Client: The target is a DUF3572 family protein from Pseudomonadota: MALLALSWLLGDGERAERLLSLTGMTVDDLRAGASSPRILAEFIRYLEGHEADLIAAADAIGASPAALVNARIQLERQT
The starting antibody Fv is: VH: QVQLVESGPEMRKPGESLKISCKTSGYSSTFPAIAWVRQLPGKGLQWMGIIFLFFNLARYHPSVQGHVTMSTDSSLTTAYLQWSSLKASDTGIYYCARVRRRGATSFYLDSWGQGTLVTVSS VL: DIQLTQSPDSLAVSLGERATINCKSSQSRLNDEELQRRLAWYQHKSGQPPKLLFFWASNRASGVSDRFSGSGSGTDFTLTIDNLQAEDVALYYCQHHTLVSSNFGQGTKLEIK

Predicted starting complex, target first:
Amino acid sequence: MALLALSWLLGDGERAERLLSLTGMTVDDLRAGASSPRILAEFIRYLEGHEADLIAAADAIGASPAALVNARIQLERQT
Amino acid sequence: QVQLVESGPEMRKPGESLKISCKTSGYSSTFPAIAWVRQLPGKGLQWMGIIFLFFNLARYHPSVQGHVTMSTDSSLTTAYLQWSSLKASDTGIYYCARVRRRGATSFYLDSWGQGTLVTVSS
Amino acid sequence: DIQLTQSPDSLAVSLGERATINCKSSQSRLNDEELQRRLAWYQHKSGQPPKLLFFWASNRASGVSDRFSGSGSGTDFTLTIDNLQAEDVALYYCQHHTLVSSNFGQGTKLEIK
């Protein structure tokens, strides 16, 4: 779920640039995200601060915004 | 000007394995996503799924879930579709296509490979 | 998932005339604008890969003749081909999709009468 939402965001150059700029994530961080609960959780927290993107990401991947937030909670318990 | 070039025609028997490829070129700095779409004999176009190359992340249509595997290479320029055990009913043409989007929620297939004919018969 | 039903399954139209192909969504839980954003049309000629005609129901893709038009509202969408040419003989598909999920209509075969 989280990795699908990240794939959605990265498919838009402006959104990808904004994510990297505002979070300080590097391309290497993004690559590690596929196996890093911490990075995926940080990404969902970024979306929670950008509600329009949270809603759009959830819709695009066939999920609810609440399901994404719950995924963040579960990811944070793994760290 | 994105180009997708698929591997050549394949002939196999039921139970054999197969891996076909879709080589991409001309991508900009985006994170590419590739869809697989098939046409079985006498049928229309059928969505099989999508792979996000950067993460090697695939999502499958339920009708092919567990039957096929989508993957990419280490250079993230080639999408693969593979079967561990082919069925005669897999005979058909398999297309790869680039997934583009307009805005946040509009997606479409704007560039297509030439198709790979897969023939599975005894 | 949303199912798409095209009508007719096949049609024959004389050269120079107008061909009309309809696509109807099985569900209307999305508003009209959301359905339009997710609706695309494709042309599939024998021996060639499919070709995108329209996205957002009515936005013409690059290299598509202005004889083609796409329209629709609610659950009903239409592809229209004016001044039909021999080169327009093909299968035509509507598609509804999210990023990860998609369904094509069953296709409409267009022939010259």

Consultant: Every structure and binding outcome here is a prediction, with no experiment behind it. Numbering is sequential along each chain; H: and L: mark the antibody's heavy and light chains, and unprefixed residues are the target's.

Client: Is L:V100->W a favourable swap for binding?

Consultant: No, it is predicted to be unfavourable. In CDR-L3, L:V100 rests against I61. With tryptophan the complex has no reliable pose, perhaps because the ring is too bulky. The starting design remains the reference.

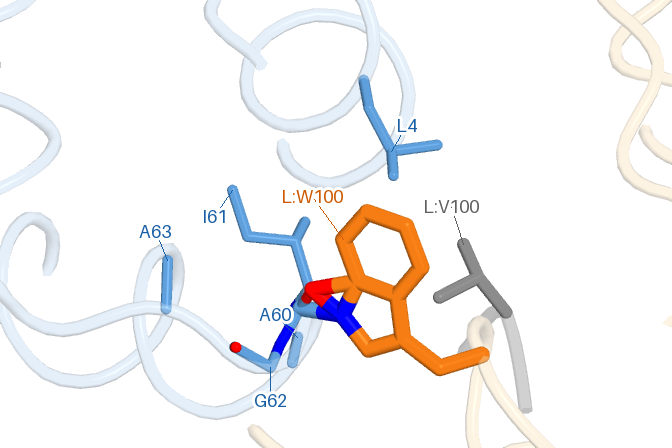
L:V100->W near A60 and I61, with the old side chain gray, the new one orange and target residues blue. Dashes in these pictures mark polar contacts in a single prediction; some don't hold up in repeat predictions, and the text doesn't count them.

Client: I need a binder at least as good as the reference. Does L:L99->I clear that bar?

Consultant: No, it is predicted to fall short. Isoleucine keeps the leucine's packing against W8 and A60 and adds I61, but loses a backbone-to-backbone hydrogen bond with A60. Branching close to the backbone may disturb that bond.

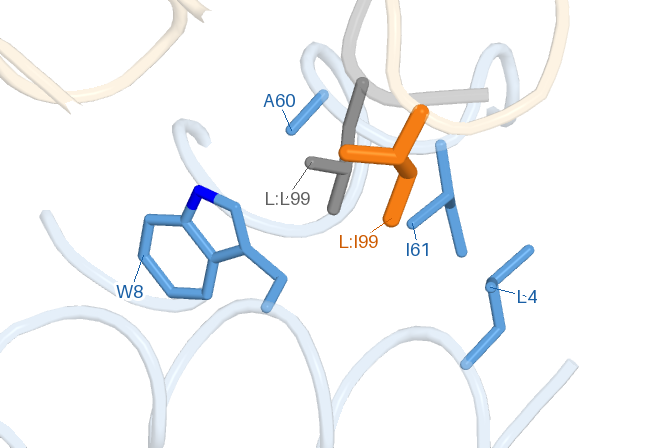
L:L99->I beside W8, A60 and I61.

Client: What is the expected outcome of H:F55->I?

Consultant: Probably diminished binding. This CDR-H2 phenylalanine covers L3, L6, S7, L10 and A34, while isoleucine reaches only L3 and A34. H:F31 picks up A16 and H:F54 picks up L10, but H:F107 leaves W8. The smaller side chain seems to underfill a largely hydrophobic patch.

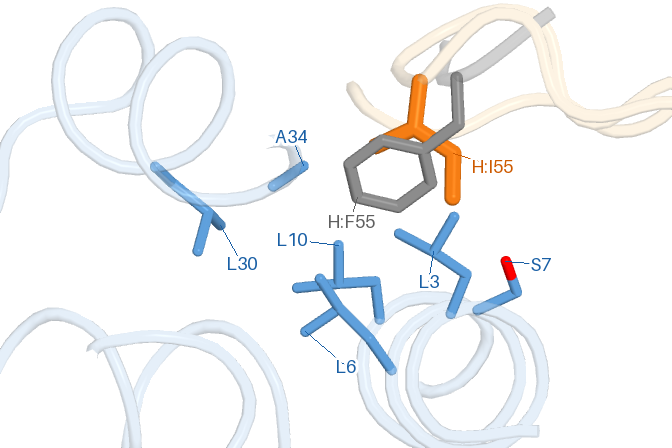
H:F55->I with L3, L6, S7, L10 and A34.

Client: Predict the effect of H:F52->P/H:L57->I/H:R101->P on complex formation.

Consultant: It is predicted to be strongly disfavoured. In the reference, H:F52 lies against L4 and S7, H:L57 against L3 and L4, and H:R101 hydrogen-bonds to the W8 backbone. The candidate has no dependable pose. Prolines could distort both loops, but no single swap can be blamed.

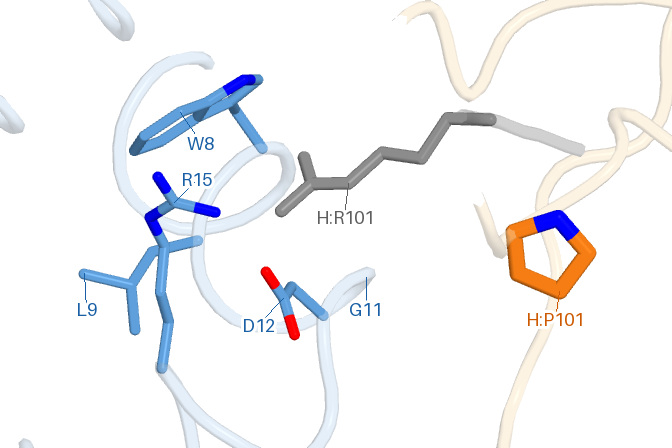
H:R101->P near W8, G11 and D12, with the candidate laid onto the earlier design's pose.

Client: Does L:L99->V represent an improvement?

Consultant: No, a predicted regression. Where leucine holds W8 and A60, valine leaves the docking uncertain. Like isoleucine it is beta-branched, which suggests that shape suits this position poorly.

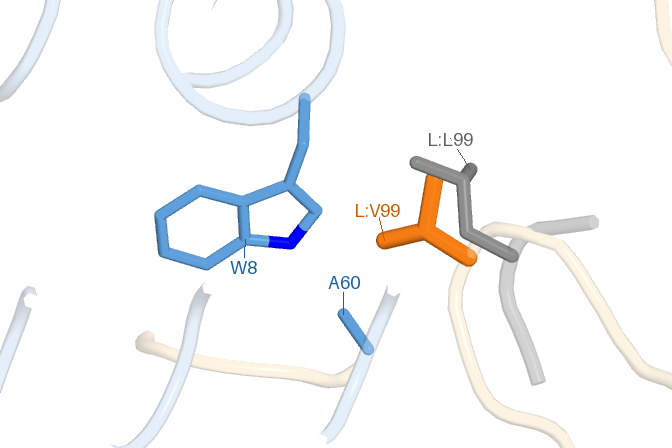
L:L99->V beside W8 and A60.

Client: Would H:F31->M/H:A104->V/L:T98->M be favourable?

Consultant: No, the prediction is unfavourable. H:F31 in CDR-H1 sits on L10 and L30, the H:A104 backbone in CDR-H3 hydrogen-bonds to W8, and L:T98 grazes A60. No trustworthy pose emerges after the swaps. Losing the ring or crowding W8 might matter, but their effects are entangled.

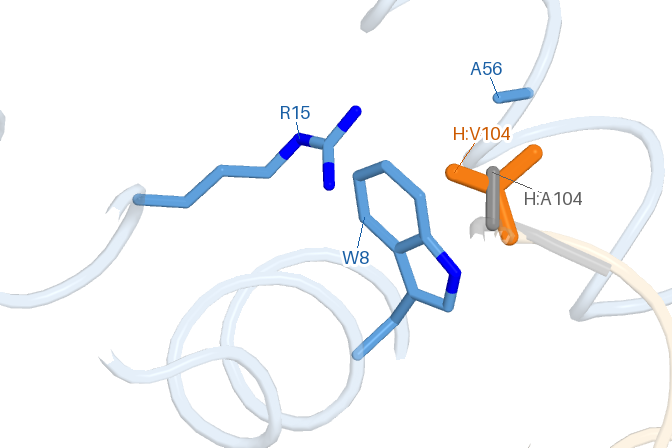
H:A104->V near W8, R15 and A56.

Client: Does H:F55->H at least match the reference?

Consultant: No, it is predicted to fall far short, with no convincing pose. Histidine keeps a ring but is smaller and more polar, probably a poor partner for L3, L6 and L10. Together with the isoleucine result, this points to a need for both size and hydrophobicity.

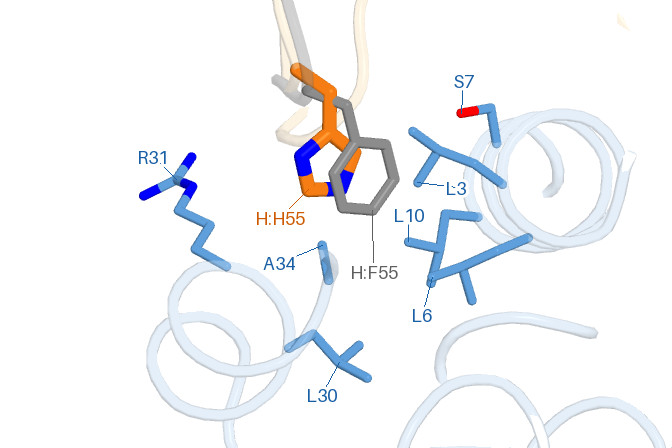
H:F55->H among L3, L6, L10 and A34.

Client: What should I expect from H:T105->K/L:R38->K/L:T98->V?

Consultant: Probably weaker binding. Lysine at L:38 in CDR-L1 preserves the salt bridge with D59, and valine at L:98 firms up a glancing contact with A60. Lysine at H:105 loses threonine's faint touch on A56 and D59. These modest changes don't clearly explain the decline.

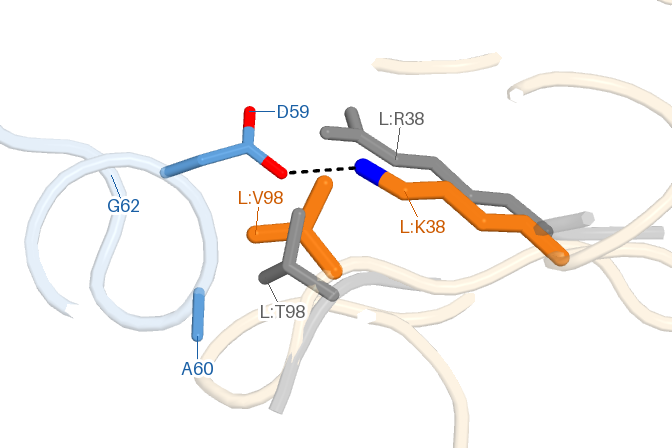
L:T98->V/L:R38->K near D59 and A60.

Client: How would H:F54->I affect complex formation?

Consultant: It is predicted to leave it about unaffected. Isoleucine retains the ring's contacts with L30 and R31, adding V27 and a backbone hydrogen bond to R31. H:F31 gains A16, L20 and V27, while H:F107 loses W8. An aromatic ring appears optional here, though the reference stays unchanged.

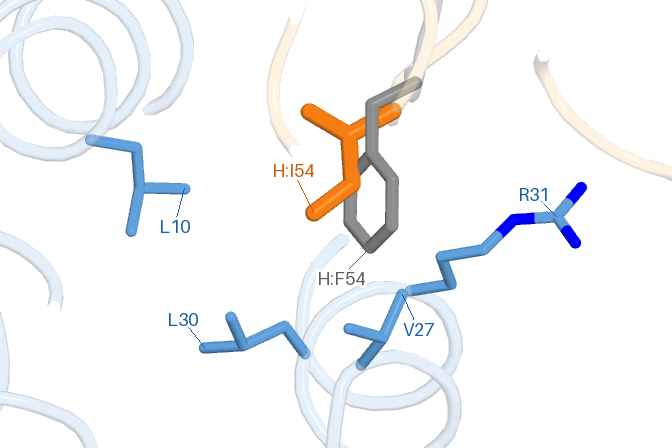
H:F54->I beside V27, L30 and R31.

Client: Is L:L99->W an improvement?

Consultant: No, predicted binding is neither better nor worse, so leucine stays. Tryptophan keeps W8 and A60, reaches G11 and hydrogen-bonds to S7, although H:F107 loses W8. It also preserves the backbone bond with A60, which may be why it is tolerated where isoleucine is not.

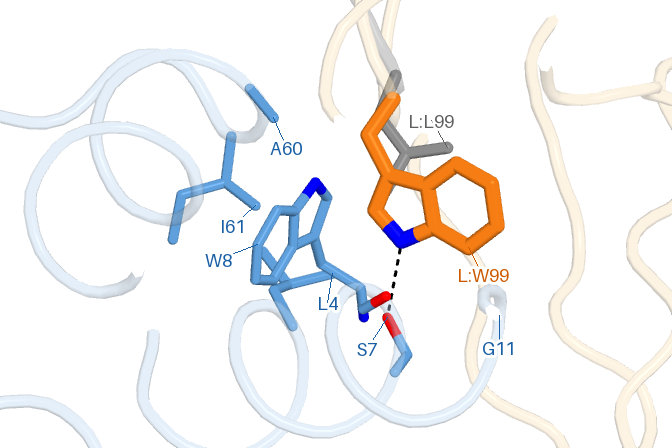
L:L99->W with S7, W8, G11 and A60.

Client: Could you say whether H:R102->K is favourable?

Consultant: Yes, it is predicted to be favourable, and this candidate becomes the reference. Neither side chain makes lasting contact with the target from this CDR-H3 position, and H:F107 slips off W8. The contacts don't account for the gain.

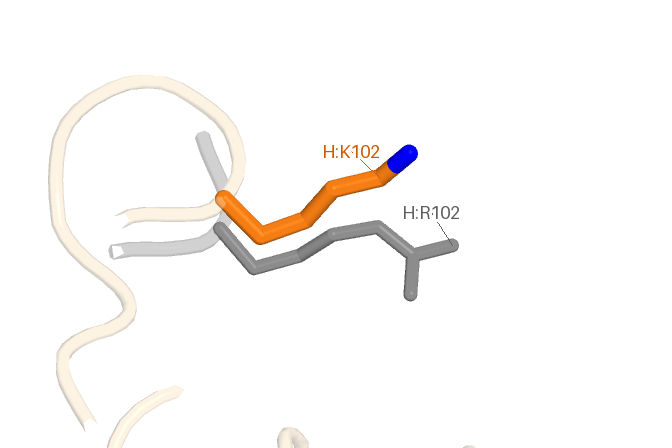
H:R102->K, with no target residue close enough to draw.

Client: Does H:R101->Q hold up against that reference?

Consultant: Yes, it is predicted to surpass it and is carried forward. Arginine touches W8 and D12 and bonds to the W8 backbone, but brings positive charge close to R15. Neutral glutamine rests only on G11, and H:F107 regains W8. Relief of charge repulsion plausibly outweighs the lost contacts.

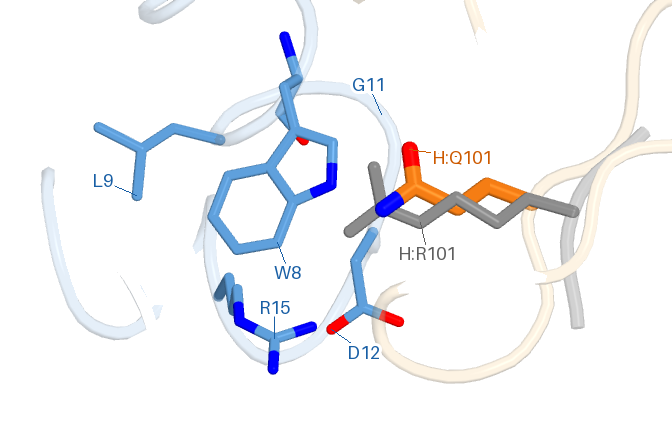
H:R101->Q near W8, G11, D12 and R15.

Client: What is the likely outcome of H:F31->W/H:L57->V/L:L99->I?

Consultant: Probably greatly diminished binding, and the pose is unresolved. The swaps alter the partners of L10 and L30, of L3 and L4, and of W8 and A60, respectively. L:L99->I is already a predicted setback alone in the starting design, but each swap's share here is unknown.

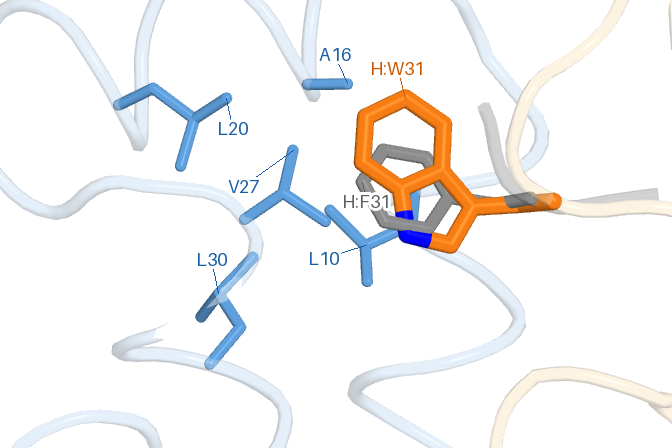
H:F31->W near L10, V27 and L30.

Client: What is the prediction for H:R100->H/L:D32->P/L:H97->Q?

Consultant: Complex formation is predicted to be favoured, making this the new reference. These positions, in CDR-H3, CDR-L1 and CDR-L3, have no stable target contact before or after, though H:Q101 now meets D12. An indirect effect on loop shape is possible, and no one swap can take the credit.

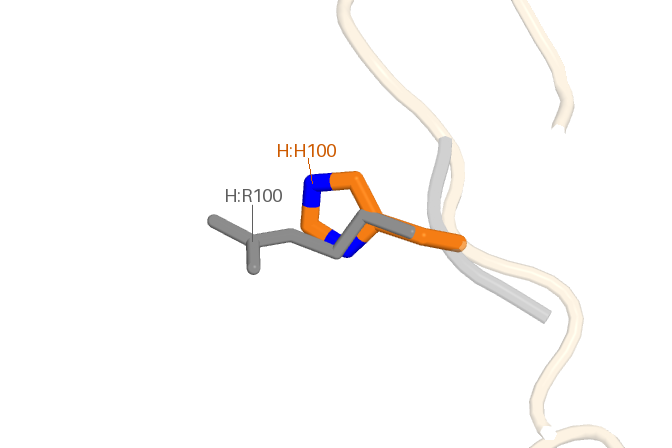
H:R100->H, with no target residue within drawing range.

Client: Does H:G103->A improve binding?

Consultant: No, a large regression is predicted. Glycine brushes D12 and R15, while alanine makes no persistent contact. Further away, R31 loses its hydrogen bond with the H:F54 backbone and its packing against framework residue H:L76. CDR-H3 may need a conformation that glycine allows, so even a methyl group could shift the docking.

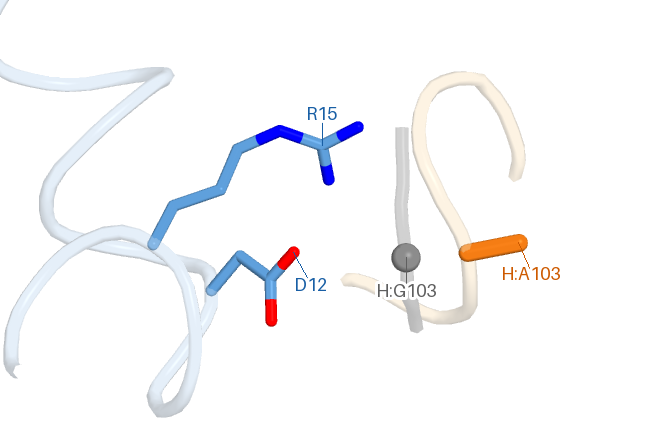
H:G103->A near D12 and R15.

Client: Is H:F107->Y/L:N31->S/L:S102->G a favourable change?

Consultant: No, it is predicted to be strongly unfavourable. Tyrosine in CDR-H3 keeps W8 and A60 and adds a hydrogen bond to W8; the light-chain positions stay clear of the target. H:F31 gains A16 and L:V100 gains L4, while H:Q101 loses D12. These contacts explain neither the drop nor which swap causes it.

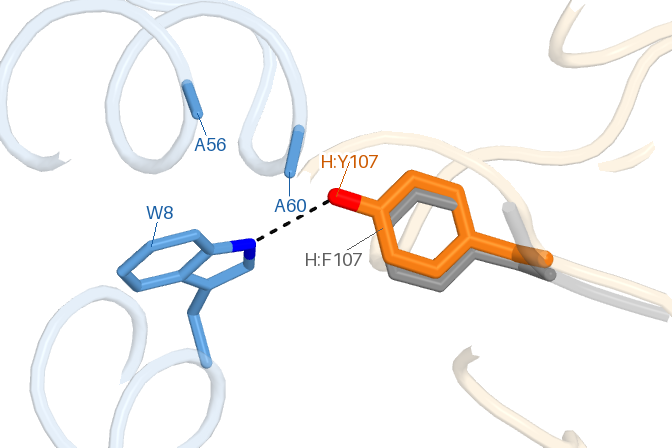
H:F107->Y beside W8, A56 and A60.

Client: Does L:E33->D meet the reference's standard?

Consultant: Yes, it is predicted to roughly match it. The swap shortens an acidic CDR-L1 side chain, and neither version engages the target steadily. The reference keeps glutamate.

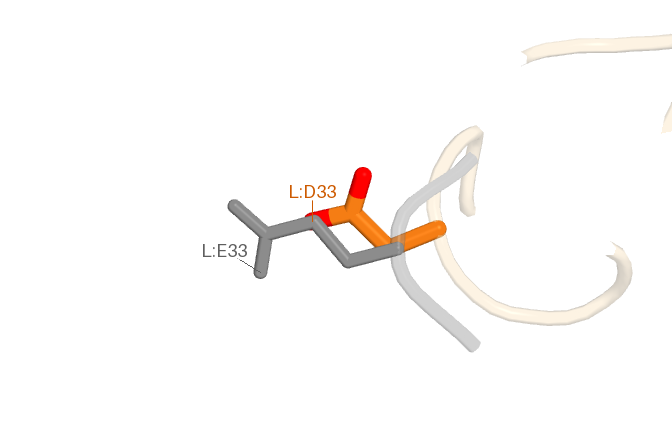
L:E33->D, with no target residue near enough to show.

Client: Which design is best overall?

Consultant: The one carrying H:R100->H/H:R101->Q/H:R102->K/L:D32->P/L:H97->Q, with a confidently modelled interface and far better predicted binding than the start: VH: QVQLVESGPEMRKPGESLKISCKTSGYSSTFPAIAWVRQLPGKGLQWMGIIFLFFNLARYHPSVQGHVTMSTDSSLTTAYLQWSSLKASDTGIYYCARVHQKGATSFYLDSWGQGTLVTVSS VL: DIQLTQSPDSLAVSLGERATINCKSSQSRLNPEELQRRLAWYQHKSGQPPKLLFFWASNRASGVSDRFSGSGSGTDFTLTIDNLQAEDVALYYCQHQTLVSSNFGQGTKLEIK

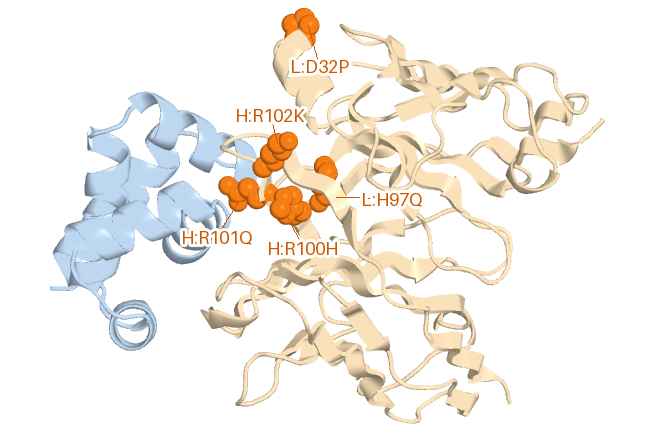
The whole final complex, with the target pale blue, the binder pale orange and side chains that differ from the start as orange spheres.

Client: What does this target want from a binder?

Consultant: The predictions favour hydrophobic cover for its helices. H:F55 lies over L3, L6, L10 and A34, and does better than isoleucine or histidine. H:F52 and H:L57 cover L4, and H:F31 covers L10 and L30, though these three are only swapped in combinations. H:54 accepts phenylalanine or isoleucine against L30 and R31.

Around W8 and A60, they favour keeping H:F107, the H:A104 backbone hydrogen bond, and leucine or tryptophan at L:99 with its backbone bond to A60. Compact L:V100 suits I61, and L:R38 pairs with D59. Near R15, neutral glutamine is preferred to arginine at H:101; in the final model it also hydrogen-bonds to the W8 backbone.

They argue against beta-branching at L:99, tryptophan at L:100 and replacing H:G103 with even an alanine. Extra contacts alone do not ensure better predicted binding: the gains here come from leaving the hydrophobic contact residues in place while changing H:101 and loop positions off the interface.